# Mutating a nanobody against Replication protein O

The target was Replication protein O from Pseudomonadota.

Target sequence: MNTRAAVAPGITAELLLEVFDLPVSFHRCLVPITGGVTAALMLSQAIWTTQAIDRAANGWFSKSQDQWTDETGLSRWEQETARRALRSAGFLEERRVGMPAKLWFRVRPEAVWRALQAHTPADRR

Starting nanobody sequence: QLQLVESGGGLVQAGGSMRLSCAASRNIRRMLVGWHRQAPGKQRELVAKIYSDYTNYADSVKGRFTISRDNTKNTVYLQMNSLKVEDTAVYYCAALSRSTKRAYWGQGTQVTVSS

This is the structural model for those sequences.
């Protein structure tokens, strides 16, 4: 292969991966219990955010619409749909607290765990 | 690959102040970044961490230390005020995200507080 890279180097997948920011990920196991990838992504991010908060907050964290977008890439509408699904499933609580009021979230890990166990296929051993 | 380089350590008198910097080779805006320290003969302990707008501090440093971030410089800072001899340690910067399998660590910077 005798390519003259100095003359006209092509854009390759390797170059793209070198210049991209870090990917945003989600846990695939959450997809079937949340109803879709967008809800699974939001729940994954909420669980991750719980690690960053003070234990005295009892799992509550505040996050604005812009912060959700910045951290997940979800649009306003995707966030609203995901939040509804996660509230309905009992995985993510919401509250308005403070002056001025901020929207606060708390993951319910026990509910997520129960849903995973109920959904997991029976052991085939 | 992400590289982290700590700087700003050195010798300081008790009651003094010092600012540590953790410079990253890539954008760390969406990562959980923490300062840890390890005093001689002791286990490494978390001192402060920052993720988005959230900060958290070990009880031993609350009110004296402040973690902050400048995303335009890919740098996280630890401002240490009212330093005590007990703060003497090697200070390490660590960063991780959900997409990484393990934390990236810097090599550390020595902070020595003399009485």
């Amino acid at each position: 292969m005798n390519t003259r890279a100095a003359v006209a180097p092509g854009i390759t997948a390797e170059l793209l991966l070198e210049v991209f920011d870090l990917p945003v990920s989600f846990h695939r196991c959450l997809v079937p219990i949340t109803g879709g990838v967008t809800a699974a992504l939001m729940l994954s991010q909420a669980i991750w955010t719980t690690q960053a908060i003070d234990r005295a907050a009892n799992g509550w964290f505040s996050k604005s619409q812009d912060q959700w977008t910045d951290e997940t890439g979800l649009s306003r509408w995707e966030q609203e749909t995901a939040r509804r699904a996660l509230r309905s499933a009992g995985f993510l609580e919401e509250r308005r607290v403070g002056m001025p009021a901020k929207l606060w979230f708390r993951v319910r890990p026990e509910a997520v765990w129960r849903a995973l166990q109920a959904h997991t296929p029976a052991d085939r051993r | 690959q992400l590289q982290l380089v700590e700087s700003g350590g050195g010798l300081v008198q008790a009651g003094g102040s010092m600012r540590l910097s953790c410079a990253a080779s890539r954008n760390i805006r969406r990562m959980l970044v923490g300062w840890h320290r390890q005093a001689p003969g002791k286990q490494r302990e978390l001192v402060a961490k920052i993720y988005s707008d959230y900060t958290n501090y070990a009880d031993s440093v609350k009110g004296r230390f402040t973690i902050s971030r400048d995303n335009t410089k890919n740098t996280v800072y630890l401002q240490m005020n009212s330093l005590k001899v007990e703060d003497t340690a090697v200070y390490y910067c660590a960063a991780l995200s959900r997409s990484t399998k393990r934390a990236y660590w810097g090599q550390g910077t020595q902070v020595t507080v003399s009485s």

All structures and effects on binding described here were computed predictions rather than measurements.

Design 1. Tyr51Lys in the binder's CDR2 loop, with Ser97Phe in CDR3, was predicted to strongly disfavor binding relative to the parent sequence, the best design so far. Tyr51 had hydrogen-bonded to target Gln45 and rested against Trp48, Thr49 and Ala52, while Ser97 had only grazed the target. The mutant could not be placed reliably. Losing the aromatic ring was a plausible cause, although the added bulk at position 97 may also have mattered.

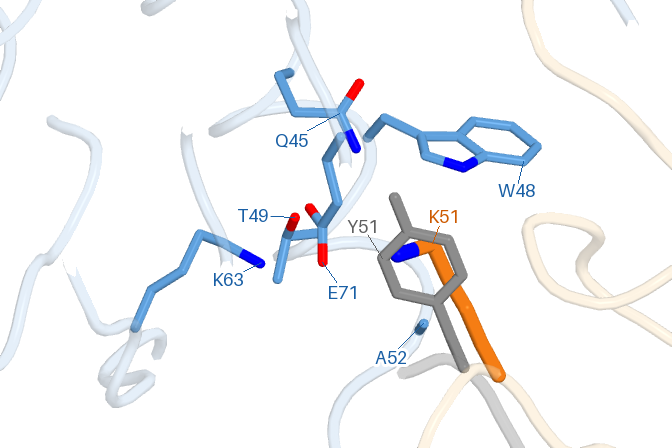
Tyr51Lys near target Gln45, Trp48, Thr49 and Ala52, with the old side chain in gray, the new one in orange and target residues in blue. Throughout, dashed lines are the polar contacts of just the one model drawn; the text follows the consensus of the predictions, so the two can differ.

Design 2. The variant with Lys49Tyr in CDR2 and Arg98Thr in CDR3 was predicted to bind far more weakly than the parent sequence. Lys49 had hydrogen-bonded to the backbone of target Gln51. Arg98 had hydrogen-bonded to target Ser25 and Gln45 and lain against Ser44 and Trp48. No dependable complex emerged, but threonine was probably too short to span those partners.

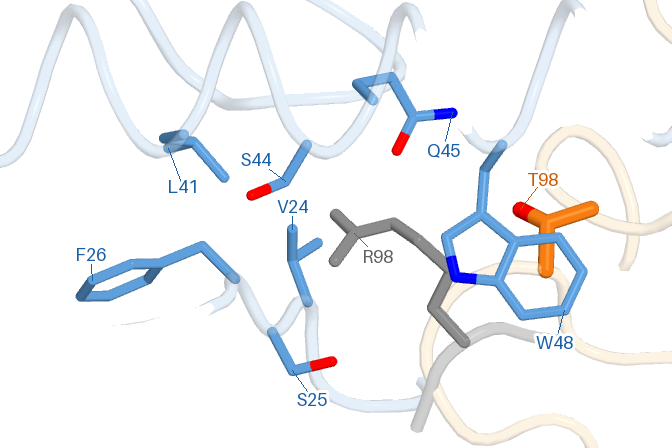
Arg98Thr beside target Ser25, Ser44, Gln45 and Trp48.

Design 3. The computed affinity conferred by Lys49Val with Arg98Thr trailed that of the parent sequence by a wide margin. The same polar side chains were removed, and the binding geometry was again uncertain. The shared Arg98Thr was a natural suspect, but both designs also gave up Lys49, so the effects could not be separated.

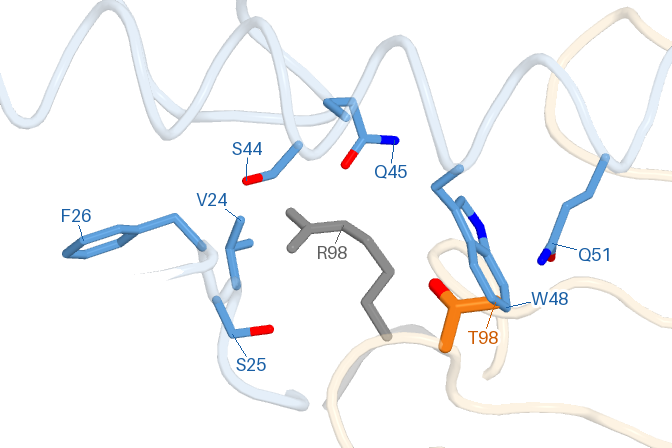
Arg98Thr, laid onto the parent's pose, near target Ser25, Gln45, Trp48 and Gln51.

Design 4. Given Leu32Ile in CDR1 plus Tyr51Trp and Asn56Ala in CDR2, the binder was expected to bind much worse. Leu32 and Tyr51 had both touched target Trp48, and Asn56 had leaned on target Asp54. The new contacts could not be established. Tryptophan is aromatic but larger than tyrosine and lacks its hydroxyl, so it may have fitted poorly, though either accompanying mutation could have contributed.

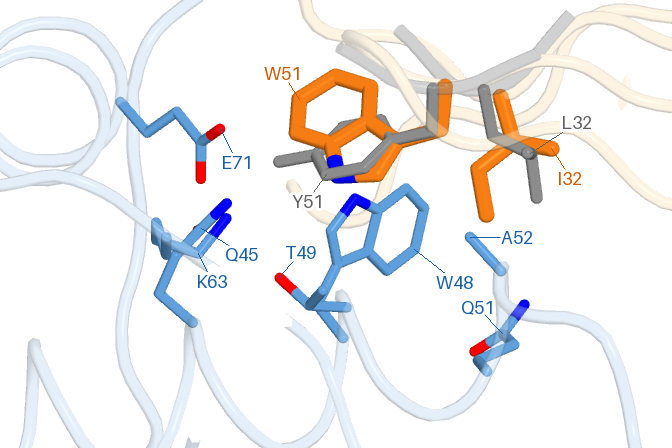
Tyr51Trp and Leu32Ile around target Gln45, Trp48 and Ala52.

Design 5. With Tyr54His in CDR2 and Ser97Arg in CDR3, the binder's modelled hold on the target loosened. Tyr54 had sat against target Ile53 and Phe61 and hydrogen-bonded to the Ser62 backbone. The smaller, more polar histidine perhaps covered that hydrophobic patch less well, but without a trustworthy structure, the new arginine could not be ruled out.

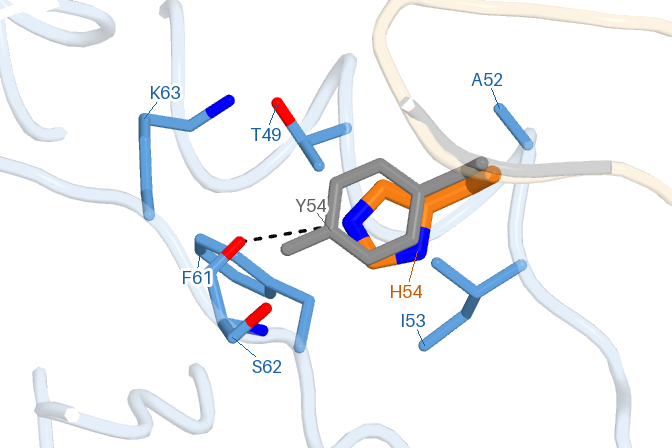
Tyr54His next to target Ile53, Phe61 and Ser62.

Design 6. Asn27Leu in CDR1 had a roughly neutral influence on predicted binding. Neither asparagine nor leucine made steady contact with the target, so the extra hydrophobic surface presumably had nothing to bury itself against. The parent sequence was retained.

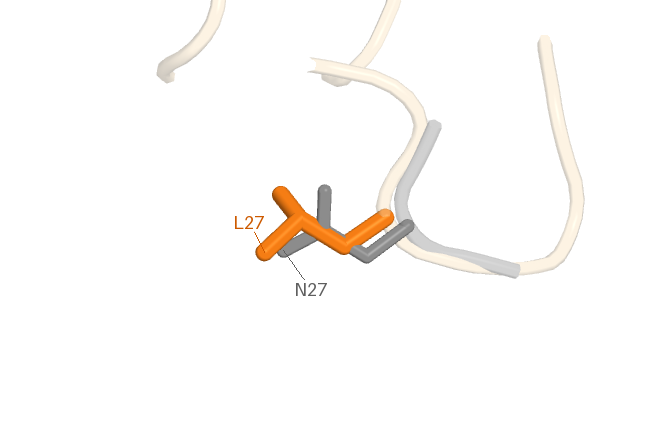
Asn27Leu, with no target residue close enough to be drawn.

Design 7. The CDR2 variant Ser52Asp and the parent sequence were predicted to bind about equally. Serine had only brushed target Gln67 and Glu71, and aspartate put a negative charge near that glutamate. Like charges repel, but any penalty here was apparently small. The mutation was not kept.

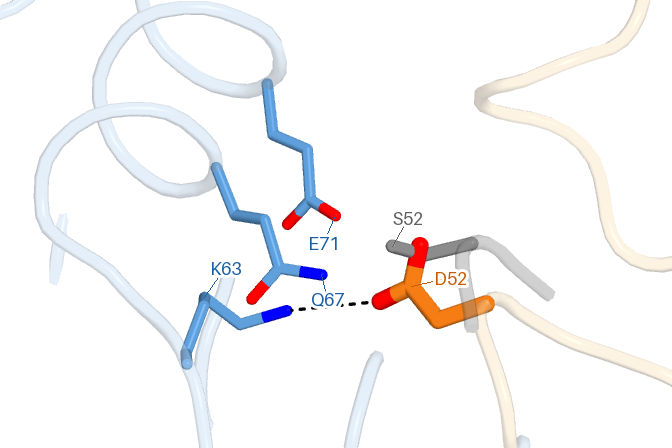
Ser52Asp near target Lys63, Gln67 and Glu71.

Design 8. The predicted affinity with Tyr54Val in CDR2 and Leu96Trp in CDR3 fell below that of the parent sequence. Valine lacked the ring and hydroxyl that Tyr54 had offered the target's Ile53, Phe61 and Ser62. Tryptophan may also have crowded target Trp48, where Leu96 had rested. Both explanations stayed tentative because the mutant's position on the target was unresolved.

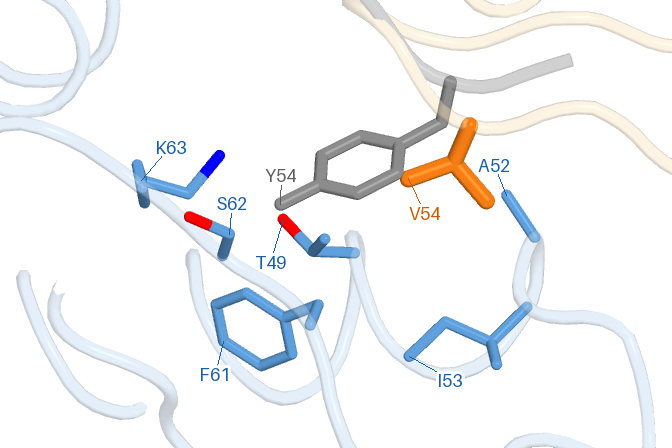
Tyr54Val beside target Ile53, Phe61 and Ser62.

Design 9. Given Leu32Met in CDR1, the binder was expected to bind better. Leucine had contacted only Trp48 on the target, whereas methionine kept that contact and reached Gln51 and Ala52 as well. Its longer, unbranched side chain probably followed the helix surface more closely. This design became the parent sequence.

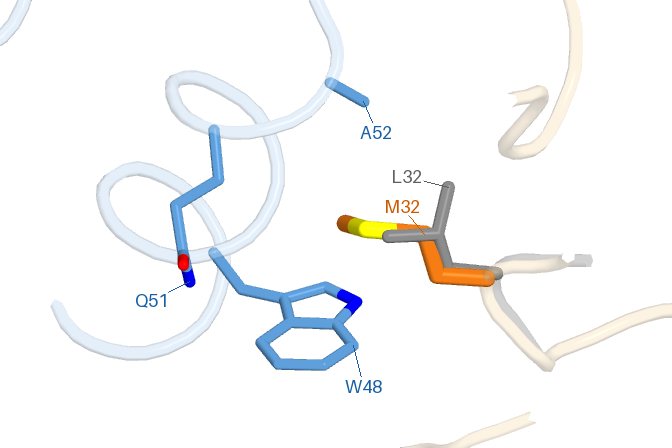
Leu32Met with target Trp48, Gln51 and Ala52.

Design 10. With Tyr51Ser and Thr55Val in CDR2, the binder's computed grip weakened sharply. In the new parent, Tyr51 had hydrogen-bonded to target Gln45 and Glu71 and nestled against Trp48 and Ala52, while Thr55 had hardly met the target. No reliable binding mode was found. Serine kept a hydroxyl, so the result hinted that tyrosine's ring and reach mattered.

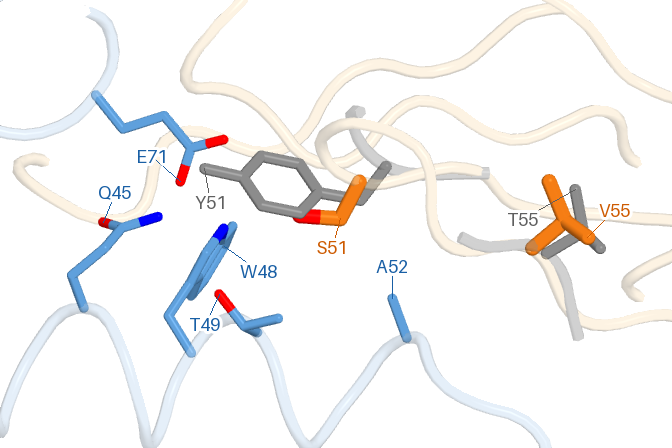
Tyr51Ser and Thr55Val with target Gln45, Trp48, Ala52 and Glu71.

Design 11. Ser99Arg in CDR3 was predicted to strongly disfavor binding. Serine had touched target Pro23 and hydrogen-bonded to its backbone. Arginine kept the touch but lost the bond. That modest change did not fully explain so large a drop, and arginine's size or charge may have been unwelcome beside this target loop.

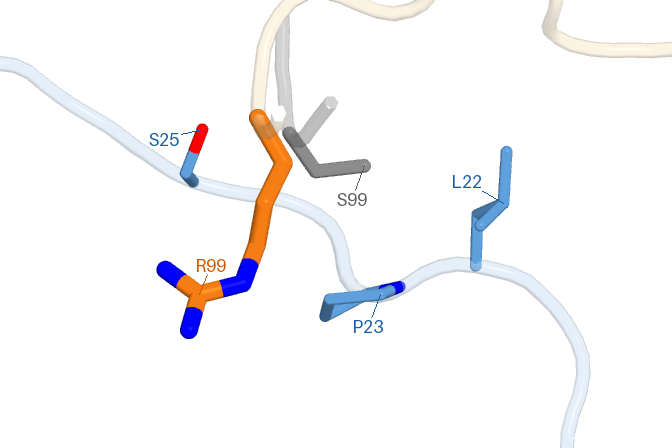
Ser99Arg near target Leu22, Pro23 and Ser25.

Design 12. The variant with Arg30Tyr and Met31Asp in CDR1 and Leu96Lys in CDR3 was predicted to bind more tightly than the parent sequence. Arg30 had formed salt bridges with target Asp21 and Asp70. Tyrosine gave these up but hydrogen-bonded to Asp70, lay against Asp70 and Glu71, and used its backbone to bond to target Trp48. Asp31 lost methionine's contact with target Leu22, while Lys96 stayed against Trp48. Elsewhere, binder Arg26 gained contact with target Leu22, binder Arg98 reached target Val24 and the Glu71 backbone, and binder Ser99 lost its bond to Pro23. Closer packing may have outweighed the lost salt bridges, though no single mutation could be credited. All three were carried forward.

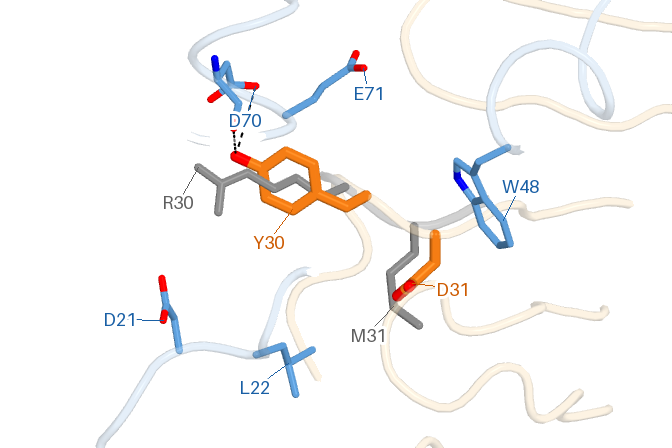
Arg30Tyr and Met31Asp among target Asp21, Leu22, Trp48, Asp70 and Glu71.

Design 13. The modelled affinity conferred by Arg98Gln and Lys101Arg in CDR3 exceeded that of the parent sequence. Gln98 kept arginine's contacts with target Val24, Gln45 and Trp48, dropped the bond to Glu71, and added hydrogen bonds to Ser25. Lys101 had only skimmed the target, but Arg101 bonded to Ser25 and Ser44 and lay against Trp48. Binder Ser99 also regained its bond to the target's Pro23 backbone. The pair seemed to share this polar patch well, and both joined the parent sequence.

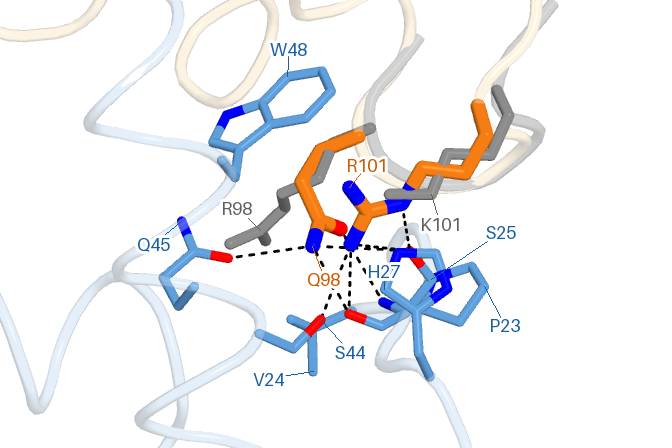
Arg98Gln and Lys101Arg near target Val24, Ser25, Ser44, Gln45 and Trp48.

Design 14. Given Lys49Gln, Tyr51Asn and Asn56Met in CDR2, the binder was expected to bind far worse. Gln49 lost the bond to the target's Gln51 backbone, and Met56 made only glancing contact around target Asp54. Asn51 touched target Ala52 and bonded to the Trp48 backbone, but lacked tyrosine's broad packing and its bonds to Gln45 and Glu71. New hydrogen bonds from binder Tyr30 and Arg101 apparently could not compensate.

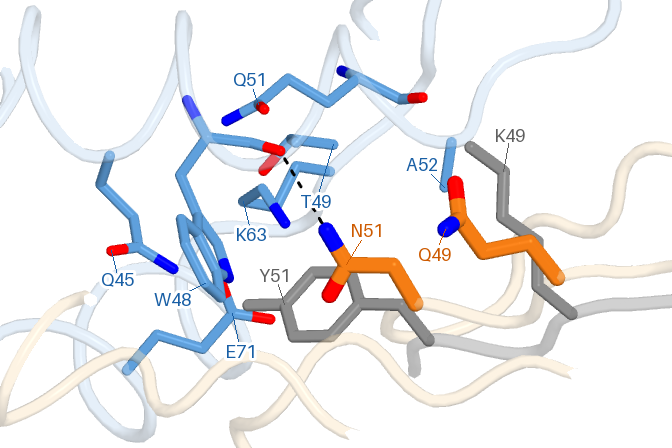
Tyr51Asn and Lys49Gln with target Gln45, Trp48, Gln51, Ala52 and Glu71.

Design 15. With Arg26Trp in CDR1 and Gln98Ile and Ser99Asn in CDR3, the binder's predicted hold loosened greatly. Trp26 lost touch with target Leu22, and Asn99 scarcely met Pro23. Ile98 still rested on target Trp48 but made no hydrogen bonds to Ser25 or Gln45. Binder Tyr30, Lys96 and Arg101 lost contacts too, suggesting that the disruption spread beyond the mutated sites.

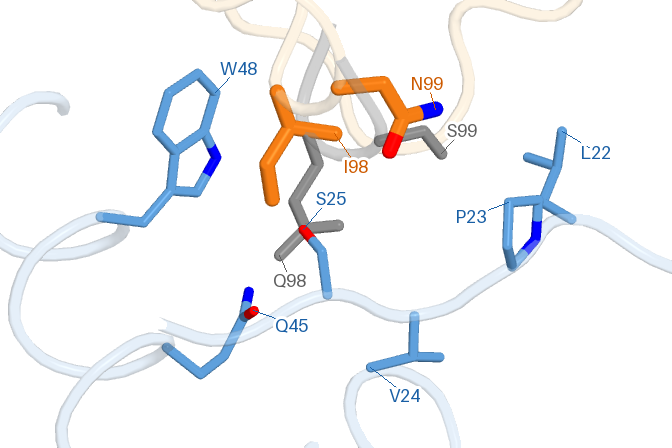
Gln98Ile and Ser99Asn beside target Pro23, Ser25, Gln45 and Trp48.

Design 16. Tyr30Asn, Asn56Ser and Ser99Ala, one in each CDR, together had a roughly neutral effect on computed binding. Asn30 lost tyrosine's contacts with target Asp70 and Glu71, Ser56 stayed against target Asp54, and Ala99 touched target Pro23 without the hydrogen bond. The contacts did not explain why these losses cost so little. The parent sequence stayed unchanged.

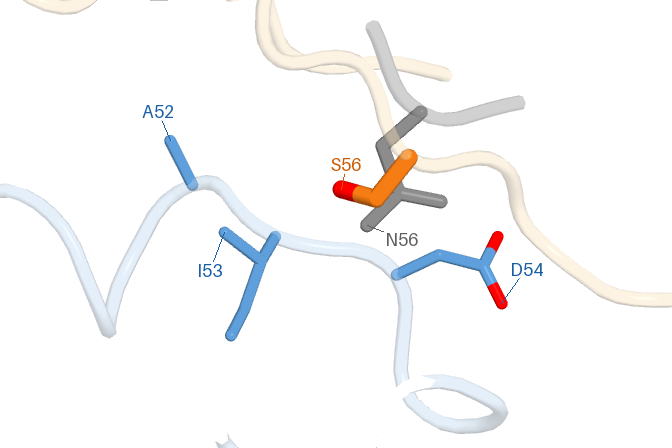
Asn56Ser near target Ala52, Ile53 and Asp54.

The best design overall was design 13, which carried Arg30Tyr, Met31Asp, Leu32Met, Leu96Lys, Arg98Gln and Lys101Arg. It was predicted to bind far better than the starting nanobody, and its interface was modelled with confidence.

Final sequence: QLQLVESGGGLVQAGGSMRLSCAASRNIRYDMVGWHRQAPGKQRELVAKIYSDYTNYADSVKGRFTISRDNTKNTVYLQMNSLKVEDTAVYYCAAKSQSTRRAYWGQGTQVTVSS

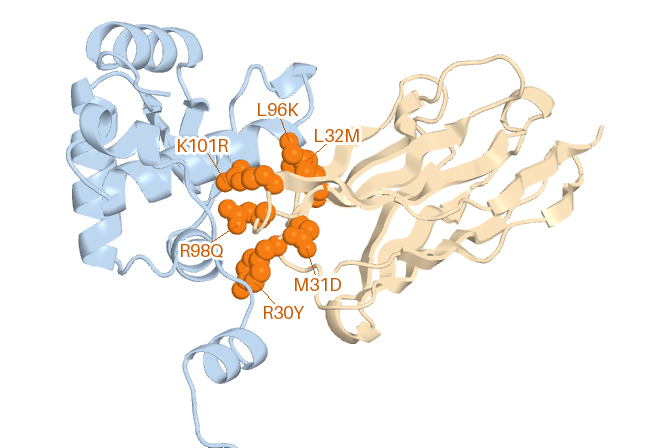
The final complex, with the target in pale blue, the binder in pale orange and side chains that differ from the start as orange spheres.

The predictions favored a binder that surrounded target Trp48, using positions 32, 51, 96, 98 and 101. Flexible, hydrophobic methionine at binder position 32 was the only improvement traced to a single mutation. In CDR3, Gln98 and Arg101 were favored as a pair, with polar side chains long enough to touch Trp48 while bonding to target Ser25, Ser44 and Gln45 between them. Leucine and lysine both fitted position 96.

In CDR2, the predictions favored keeping Tyr51 against the target helix, Tyr54 over target Ile53 and Phe61, and Lys49 at the target's Gln51 backbone. Every design replacing one of these fared worse, though always alongside other mutations. Binder positions 27 and 52 tolerated the changes tried, and Tyr30 appeared dispensable. The results argued for a small residue at binder position 99 and against arginine there, and, less directly, against threonine or isoleucine at position 98.